Mutating a minibinder against a Metanogen output domain

The target is the Metanogen output domain-containing protein from a Chloroflexota bacterium.

Target sequence: MSQPERSGRGRPALLFALTERADSVFPKRYGQLATMVLQEVQEMGGPEALDEVFARVAARHASAIERDFAGLGFDEKLNRVVSWIGRAGTLVEQSESPEGVKVTIHNCPFRNTALKFPQVCTITPQLISRLTGAPVSQSDSIHRHDPYCSFVVQRPTDP

Starting minibinder: SSPEEKEVEEIIAFAEKLIKEGLTLAEIVRKVQKEFGLEDFSPKETLILVNFISAVMQEYNFFNQ

Structure prediction before any mutation:
């Protein structure tokens, strides 16, 4: 009759190796340094300085790729920026909603930084807004204890 | 090196080729799962793989790739 064969479950040694190698591939200390720098920025110039830093980060990234967006319609612009986010190593999804297109990020690269400096969460909506030309608002946020980050991108033809 | 470390190196090399081709994290994870016979991973095991591939992509891209 049916026989239990080797289970396809659990490759504990492989999973351990992947976990251990992940930190050596992209050290967590990079985020730790960023957090230390942001603390000093806040102490030197208050929350307005933090806001300015993140606006400049978003603008610089948008400027670096915005030429590729010239002449595209809204849907293609949004698809392109979402693809860019996914190519950066982020698990990103989009879906329709009554208010526009909802973009959800499940493994935010700024997660640890956002817990201490929630202003970092403004980078992504500013980037999307600059590249698509559309207003963007934040729907869910990890600094408000949501399990993921999400943004609503308003289609530009709405009156 | 161990067989596991060799498999990890093969996964990295395979993922880096896909990064050069412009694939997203989700696409790369799926292709790695097929290539290395990892489609039967549980959700928890899949998350470990997702986090690993994300780290490889972040190092490779460093926002200037």
């Amino acid at each position: 009759m049916s026989q239990p064969e080797r289970s396809g479950r659990g490759r504990p040694a492989l999973l351990f190796a992947l976990t251990e190698r992940a930190d050596s591939v992209f050290p967590k200390r990079y985020g730790q340094l960023a957090t230390m720098v942001l603390q000093e920025v806040q102490e030197m110039g208050g929350p307005e300085a933090l806001d300015e830093v993140f606006a400049r980060v978003a603008a610089r990234h948008a400027s670096a790729i915005e030429r590729d967006f010239a002449g595209l319609g809204f849907d293609e612009k949004l698809n392109r920026v979402v693809s860019w986010i996914g190519r950066a190593g982020t698990l990103v999804e989009q879906s329709e909603s009554p208010e526009g297109v909802k973009v959800t990020i499940h493994n935010c690269p700024f997660r640890n930084t956002a817990l201490k400096f929630p202003q970092v969460c403004t980078i992504t909506p500013q980037l999307i807004s600059r590249l698509t030309g559309a207003p963007v608002s934040q729907s869910d946020s990890i600094h408000r204890h949501d399990p993921y980050c999400s943004f609503v991108v308003q289609r530009p033809t709405d009156p | 090196s161990s067989p596991e470390e060799k498999e990890v190196e093969e996964i990295i090399a395979f993922a880096e080729k896909l990064i050069k081709e412009g694939l997203t994290l989700a696409e790369i994870v799926r292709k790695v799962q097929k290539e290395f016979g990892l489609e039967d991973f549980s959700p928890k095991e899949t998350l470990i793989l997702v986090n690993f591939i994300s780290a490889v992509m972040q190092e490779y891209n460093f926002f200037n790739q």

Every structure and every effect on binding described here is a computed prediction, with no measurement behind it.

The first candidate carries Q58M, in the binder's third helix, and it ranks better than the starting design. The glutamine rests against the target's F26. Methionine keeps that contact and also reaches the target's P109. A flexible, nonpolar side chain probably suits these two greasy rings more than a polar amide does. This candidate becomes the template, the best design so far, on which further mutations are made.

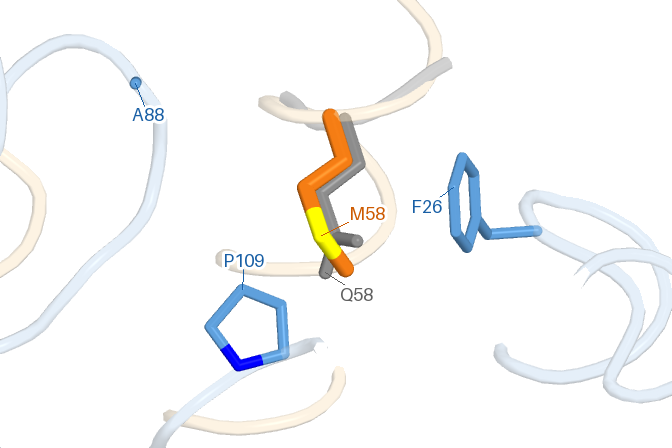
Q58M beside target F26, A88 and P109, with the old side chain in gray, the new one in orange and the target's residues in blue. Only one of the repeated predictions is pictured each time, with dashes for its possible hydrogen bonds; only those that persist from model to model count as bonds in the text.

Next come E35V and M57Y together, and the pair ranks far worse. The binder's E35, in the second helix, has no consistent contact with the target, while M57, in the third, lies against target R87 and G89. The variant cannot be placed on the target with confidence, so there are no new contacts to read. A rigid tyrosine may fit poorly there, but the valine could also be responsible. Neither is kept.

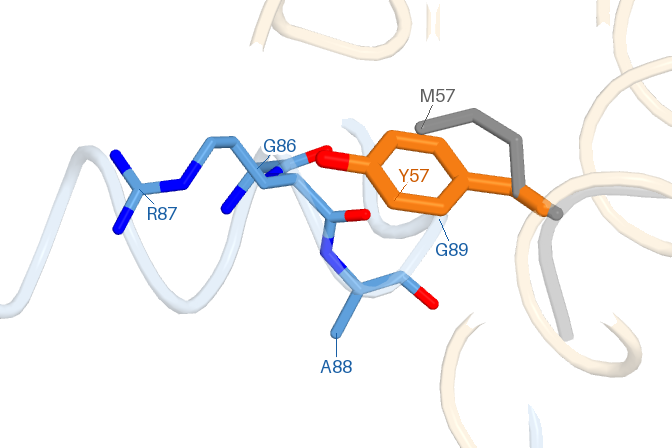
M57Y overlaid on the earlier design's pose, near target G86, R87, A88 and G89.

With F52L, in the third helix, the ranking stays about the same. Phenylalanine covers the target's L18, R21 and A22, and the smaller leucine reaches only R21 and A22. Binder I48 picks up target L18, and binder A55 meets target V25, so neighbors appear to make up for the missing ring. The template is unchanged.

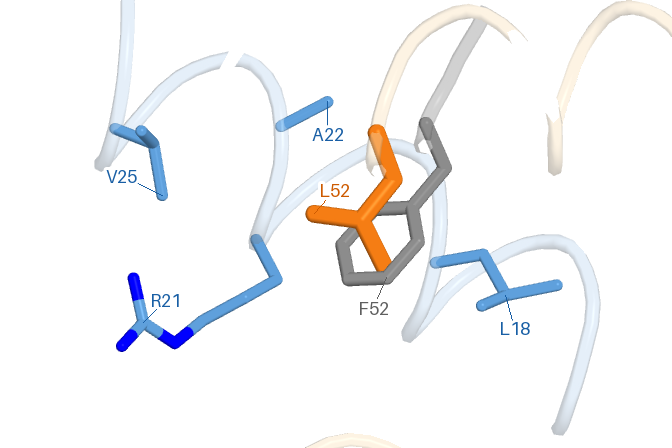
F52L with target L18, R21, A22 and V25.

L25P combined with E39S ranks far worse and is dropped. The binder's L25, early in the second helix, forms a backbone hydrogen bond with target G86 and nestles against target G89, T90 and L91. Binder E39, in a loop, holds no lasting contact. The variant has no reliable predicted placement. Proline is the likelier culprit, since it lacks a backbone NH and cannot reach as far as leucine, though the two mutations are not separated.

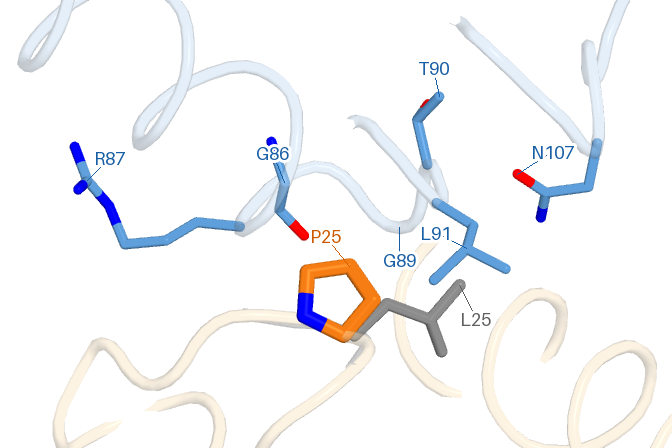
L25P overlaid on the earlier design's pose, near target G86, R87, G89, T90, L91 and N107.

The following candidate pairs L47M with F52L and ranks better. In the third helix, L47 makes no regular contact, whereas methionine lightly brushes the target's L91, H106 and N107. Leucine 52 again sits on target R21 and A22, and binder F41 and I48 both gain target L18. Since F52L alone made little difference on the same template, the gain probably comes from the methionine's longer reach, by itself or together with the leucine. Both mutations enter the template.

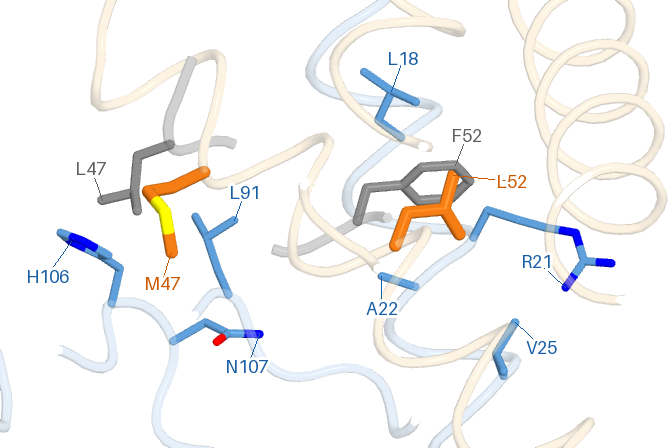
F52L and L47M with target L18, R21, A22, V25, L91, H106 and N107.

L25Y, tried alone, ranks far worse. Leucine's hydrogen bond to target G86 and its fit against target G89 through L91 give way to a complex too uncertain to interpret. Tyrosine still has a backbone NH, so its bulk, shape or polar tip is the more plausible problem. The template keeps L25.

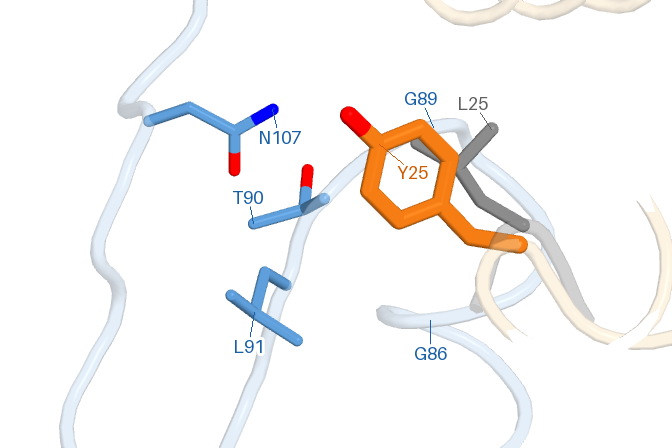
L25Y with target G86, G89, T90, L91 and N107.

A candidate with L23Y and I48R ranks level with the template. Binder position 23, in the first loop, only grazes target R87 with either side chain. In the third helix, I48 touches target L15 and L18, and arginine retains just L15, presumably through the nonpolar stretch of its chain. The changes seem tolerated, but neither is carried forward.

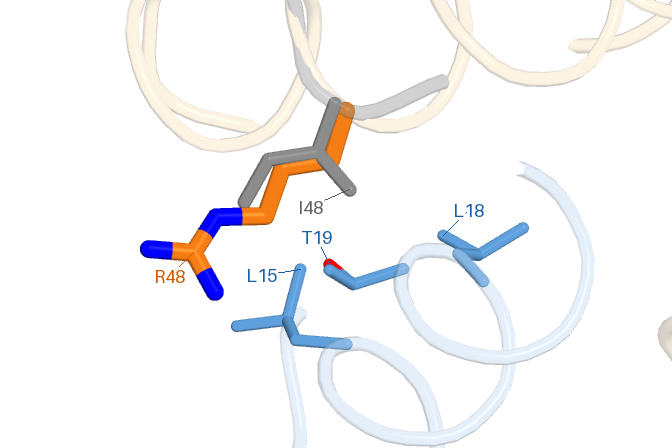
I48R with target L15, L18 and T19.

E45W, near the start of the third helix, ranks worse. The glutamate forms a salt bridge with target R11 and also touches target L15. Tryptophan spreads over the target's G8, R9, R11 and L15, but the salt bridge is gone and binder F41 loses its own contact with R11. The large ring may disturb the packing around that arginine, and covering more of the target does not compensate. E45 stays.

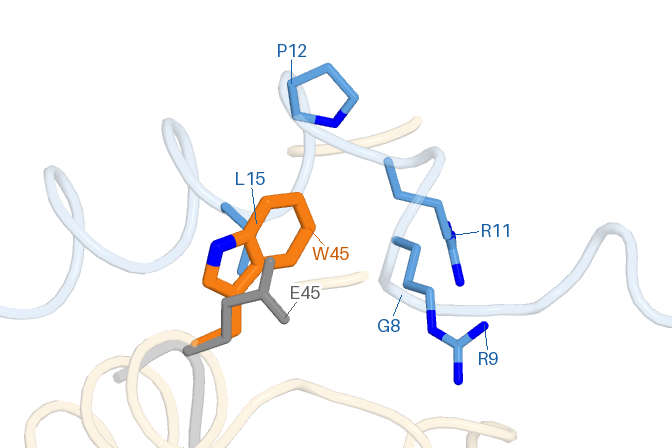
E45W with target G8, R9, R11, P12 and L15.

Combining E7L and S54N gives a candidate that ranks far worse. In the first helix, E7 trades a salt bridge with target R6 for a leucine contact with target L14. In the third, S54 hydrogen bonds to target N107 and to the backbone of target G89, and asparagine keeps only the G89 bond. The lost charge pairing or a larger residue beside the target's loop could explain the drop, and both mutations are discarded.

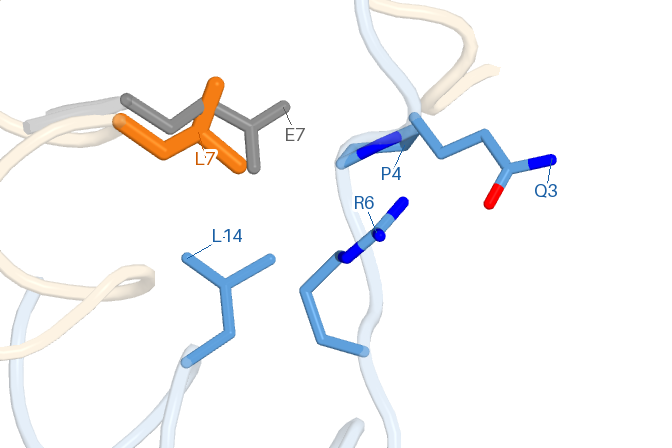
E7L with target Q3, P4, R6 and L14.

N64H leaves the ranking essentially unchanged. The position lies at the far end of the binder's third helix, where neither asparagine nor histidine keeps in touch with the target, so there is little to gain or lose. The template keeps its asparagine.

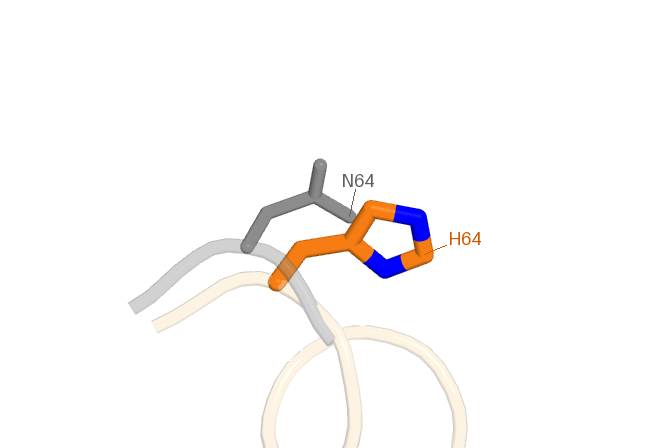
N64H, with no target residue close enough to be drawn.

G22F and M57I together also rank about even with the template. Binder position 22, in the first loop, just skims target R87 before and after. At 57, isoleucine touches target A88 and G89 where methionine touches R87 and G89. Binder N61 loses its hydrogen bond to the backbone of target R87, and binder E9 its packing against target R21, with no clear net cost. Position 57 can apparently take another aliphatic residue, but neither mutation is adopted.

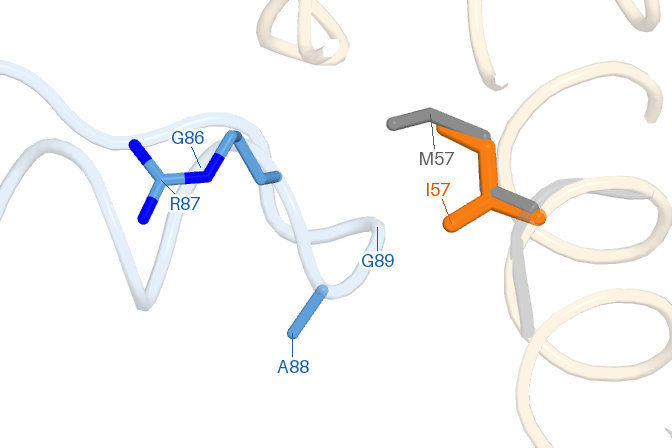
M57I with target G86, R87, A88 and G89.

The candidate bearing D40Y and S54I ranks far worse. D40, in the binder's second loop, holds target R11 through both a salt bridge and a backbone hydrogen bond, while tyrosine merely leans on target R6 and R11. Isoleucine 54 cannot make serine's hydrogen bonds and only grazes target G89 and N107. The binder also loses the salt bridge from E7 to target R6 and the contact from V50 to target L91. New contacts from binder F62 and F63, to target F26 and Y30, evidently fall short of replacing these. Either mutation could drive the decline, and neither is kept.

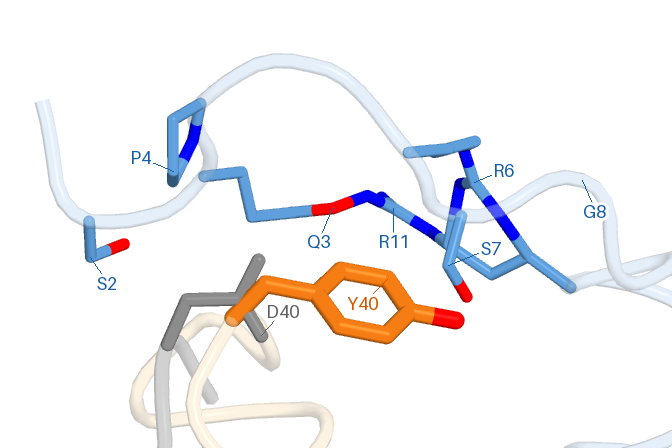
D40Y with target S2, Q3, P4, R6, S7, G8 and R11.

E59K with F63E, both late in the third helix, ranks better. Lysine 59 lies against target V25 just as glutamate does, and position 63 has no persistent contact in either form. Binder S54 even loses its hydrogen bond to target N107. The contacts do not explain the improvement, and neither mutation can be credited separately. Both join the template.

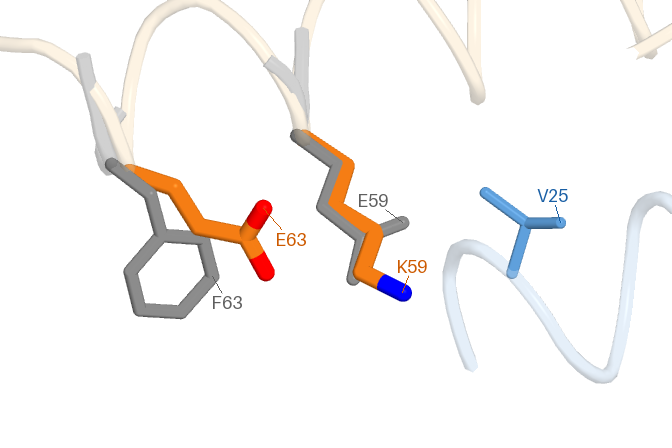
E59K and F63E with target V25.

L25F ranks far worse. Phenylalanine still touches target G89, T90 and L91, but it now presses against target G86 without leucine's backbone hydrogen bond. The surroundings shift as well: binder I19 and L23 gain backbone hydrogen bonds to target R87, while binder T24 loses target G86 and binder M47 loses target N107. Along with the tyrosine and proline candidates, this suggests a site that depends on leucine's particular size and shape. L25 remains.

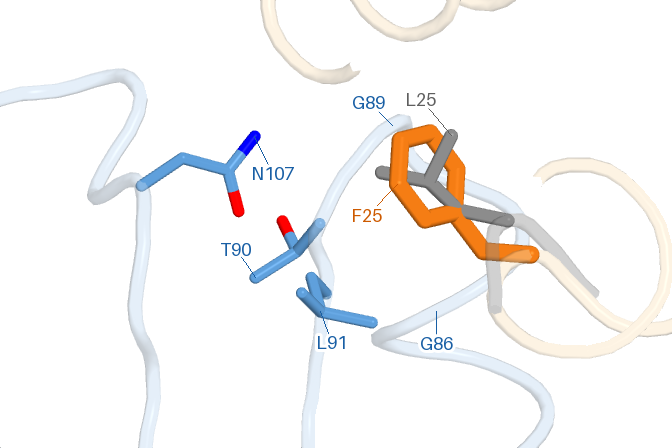
L25F with target G86, G89, T90, L91 and N107.

Putting D40K and L52Y on the template yields a candidate that ranks far worse. Lysine 40 gives up the salt bridge and backbone hydrogen bond to target R11, and brings a positive charge near that arginine. Tyrosine 52 adds target L18 to leucine's contacts with R21 and A22, but binder F41 and I48 both lose L18, and binder E4 loses target L14. Phenylalanine was tolerated at 52, which points toward the charge reversal, although tyrosine's hydroxyl may also cost something. Both are left behind.

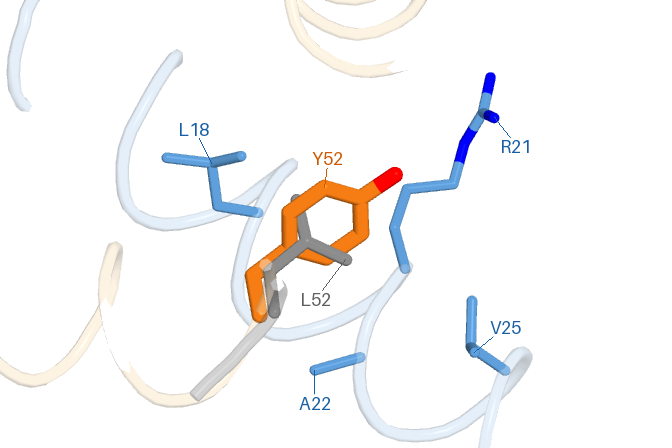
L52Y with target L18, R21, A22 and V25.

L49F and N51W, both in the third helix, together rank worse. Phenylalanine turns a faint touch on target L18 into a fuller contact. Tryptophan settles against target N107, C108 and P109, where asparagine only brushes A22 and N107. Meanwhile binder F41 loses target L18 and binder V50 loses target N107. The rings may be displacing their neighbors more than filling empty space, and the template takes neither.

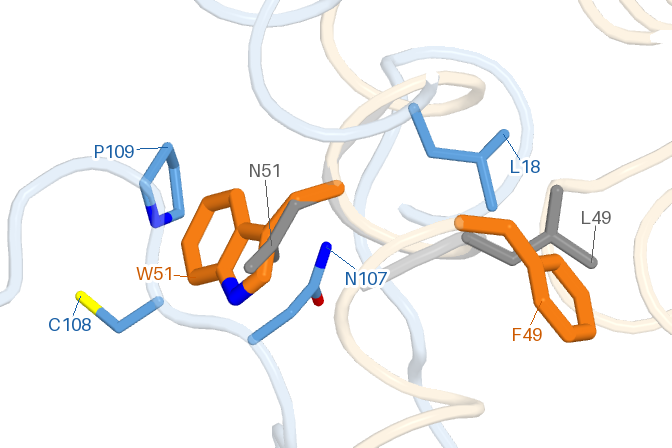
N51W and L49F with target L18, N107, C108 and P109.

I48N makes no real difference to the ranking. Asparagine touches the same target residues as isoleucine, L15 and L18, despite being polar. Taken with the arginine candidate, this suggests that position 48 is fairly permissive even beside a hydrophobic patch. The template retains isoleucine.

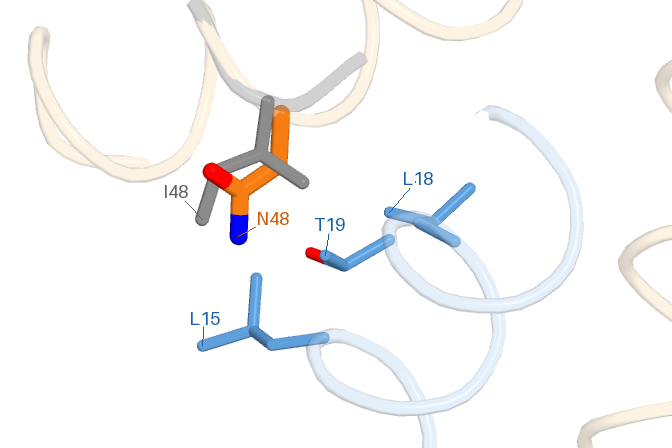
I48N with target L15, L18 and T19.

With E45D, the candidate ranks about the same as the template and does not replace it. The shorter aspartate keeps the contact with target L15 but loses the salt bridge to target R11. Binder F41 also slips off target L18, and binder M47 off target N107. That salt bridge therefore looks dispensable, and tryptophan's poorer showing here more likely reflects its bulk or the missing negative charge.

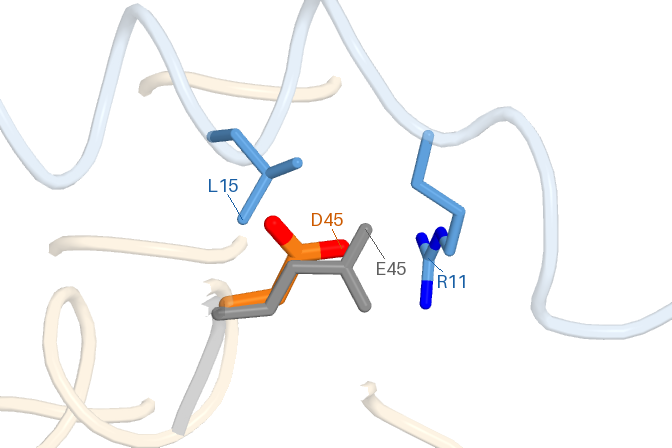
E45D with target R11 and L15.

The best design overall is the template carrying L47M, F52L, Q58M, E59K and F63E. It ranks far better than the starting design, and its interface is predicted with confidence.

Final minibinder: SSPEEKEVEEIIAFAEKLIKEGLTLAEIVRKVQKEFGLEDFSPKETMILVNLISAVMMKYNFENQ

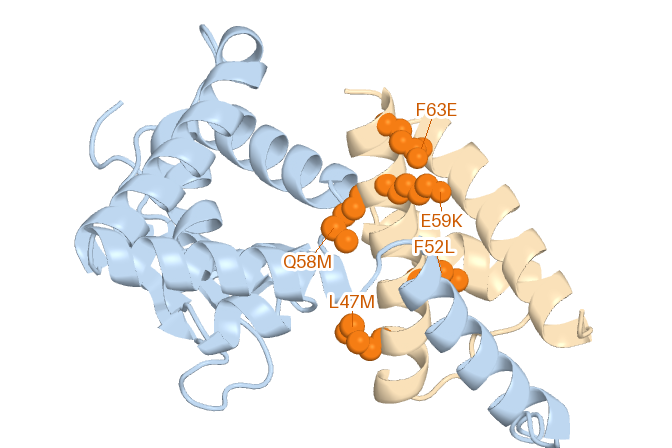
The whole final complex, with the target in pale blue, the binder in pale orange and the side chains that differ from the start as orange spheres.

The predictions favor a binder that covers the target's helical face from L14 to V25 with mostly nonpolar side chains, here V8, F41, I48, L52 and V56, and meets its arginines with acids: binder D40 at target R11 and binder E9 at target R21. Along the target's G86 to L91 stretch, they favor leucine at binder position 25 with its backbone hydrogen bond to G86, a small hydrogen-bonding serine at 54 and an aliphatic residue at 57. The cases for D40 and S54 rest on paired mutations, so they are less certain than the case for L25.

Flexible methionines are favored at binder position 58, against target F26, P109 and F110, and probably at 47, against target H106 and N107. K59 and E63 are favored as a pair, for reasons the contacts leave open. Binder positions 48 and 64 look forgiving, 52 takes leucine or phenylalanine, and 45 takes either acid.

The predictions argue against aromatic rings or proline at binder position 25 and tryptophan at 45. More tentatively, they disfavor removing the acid at 40, enlarging 54, placing tyrosine at 57, and adding rings at 49 and 51 together. On this target, a bigger side chain that touches more residues often ranks worse, apparently because it unsettles the contacts around it.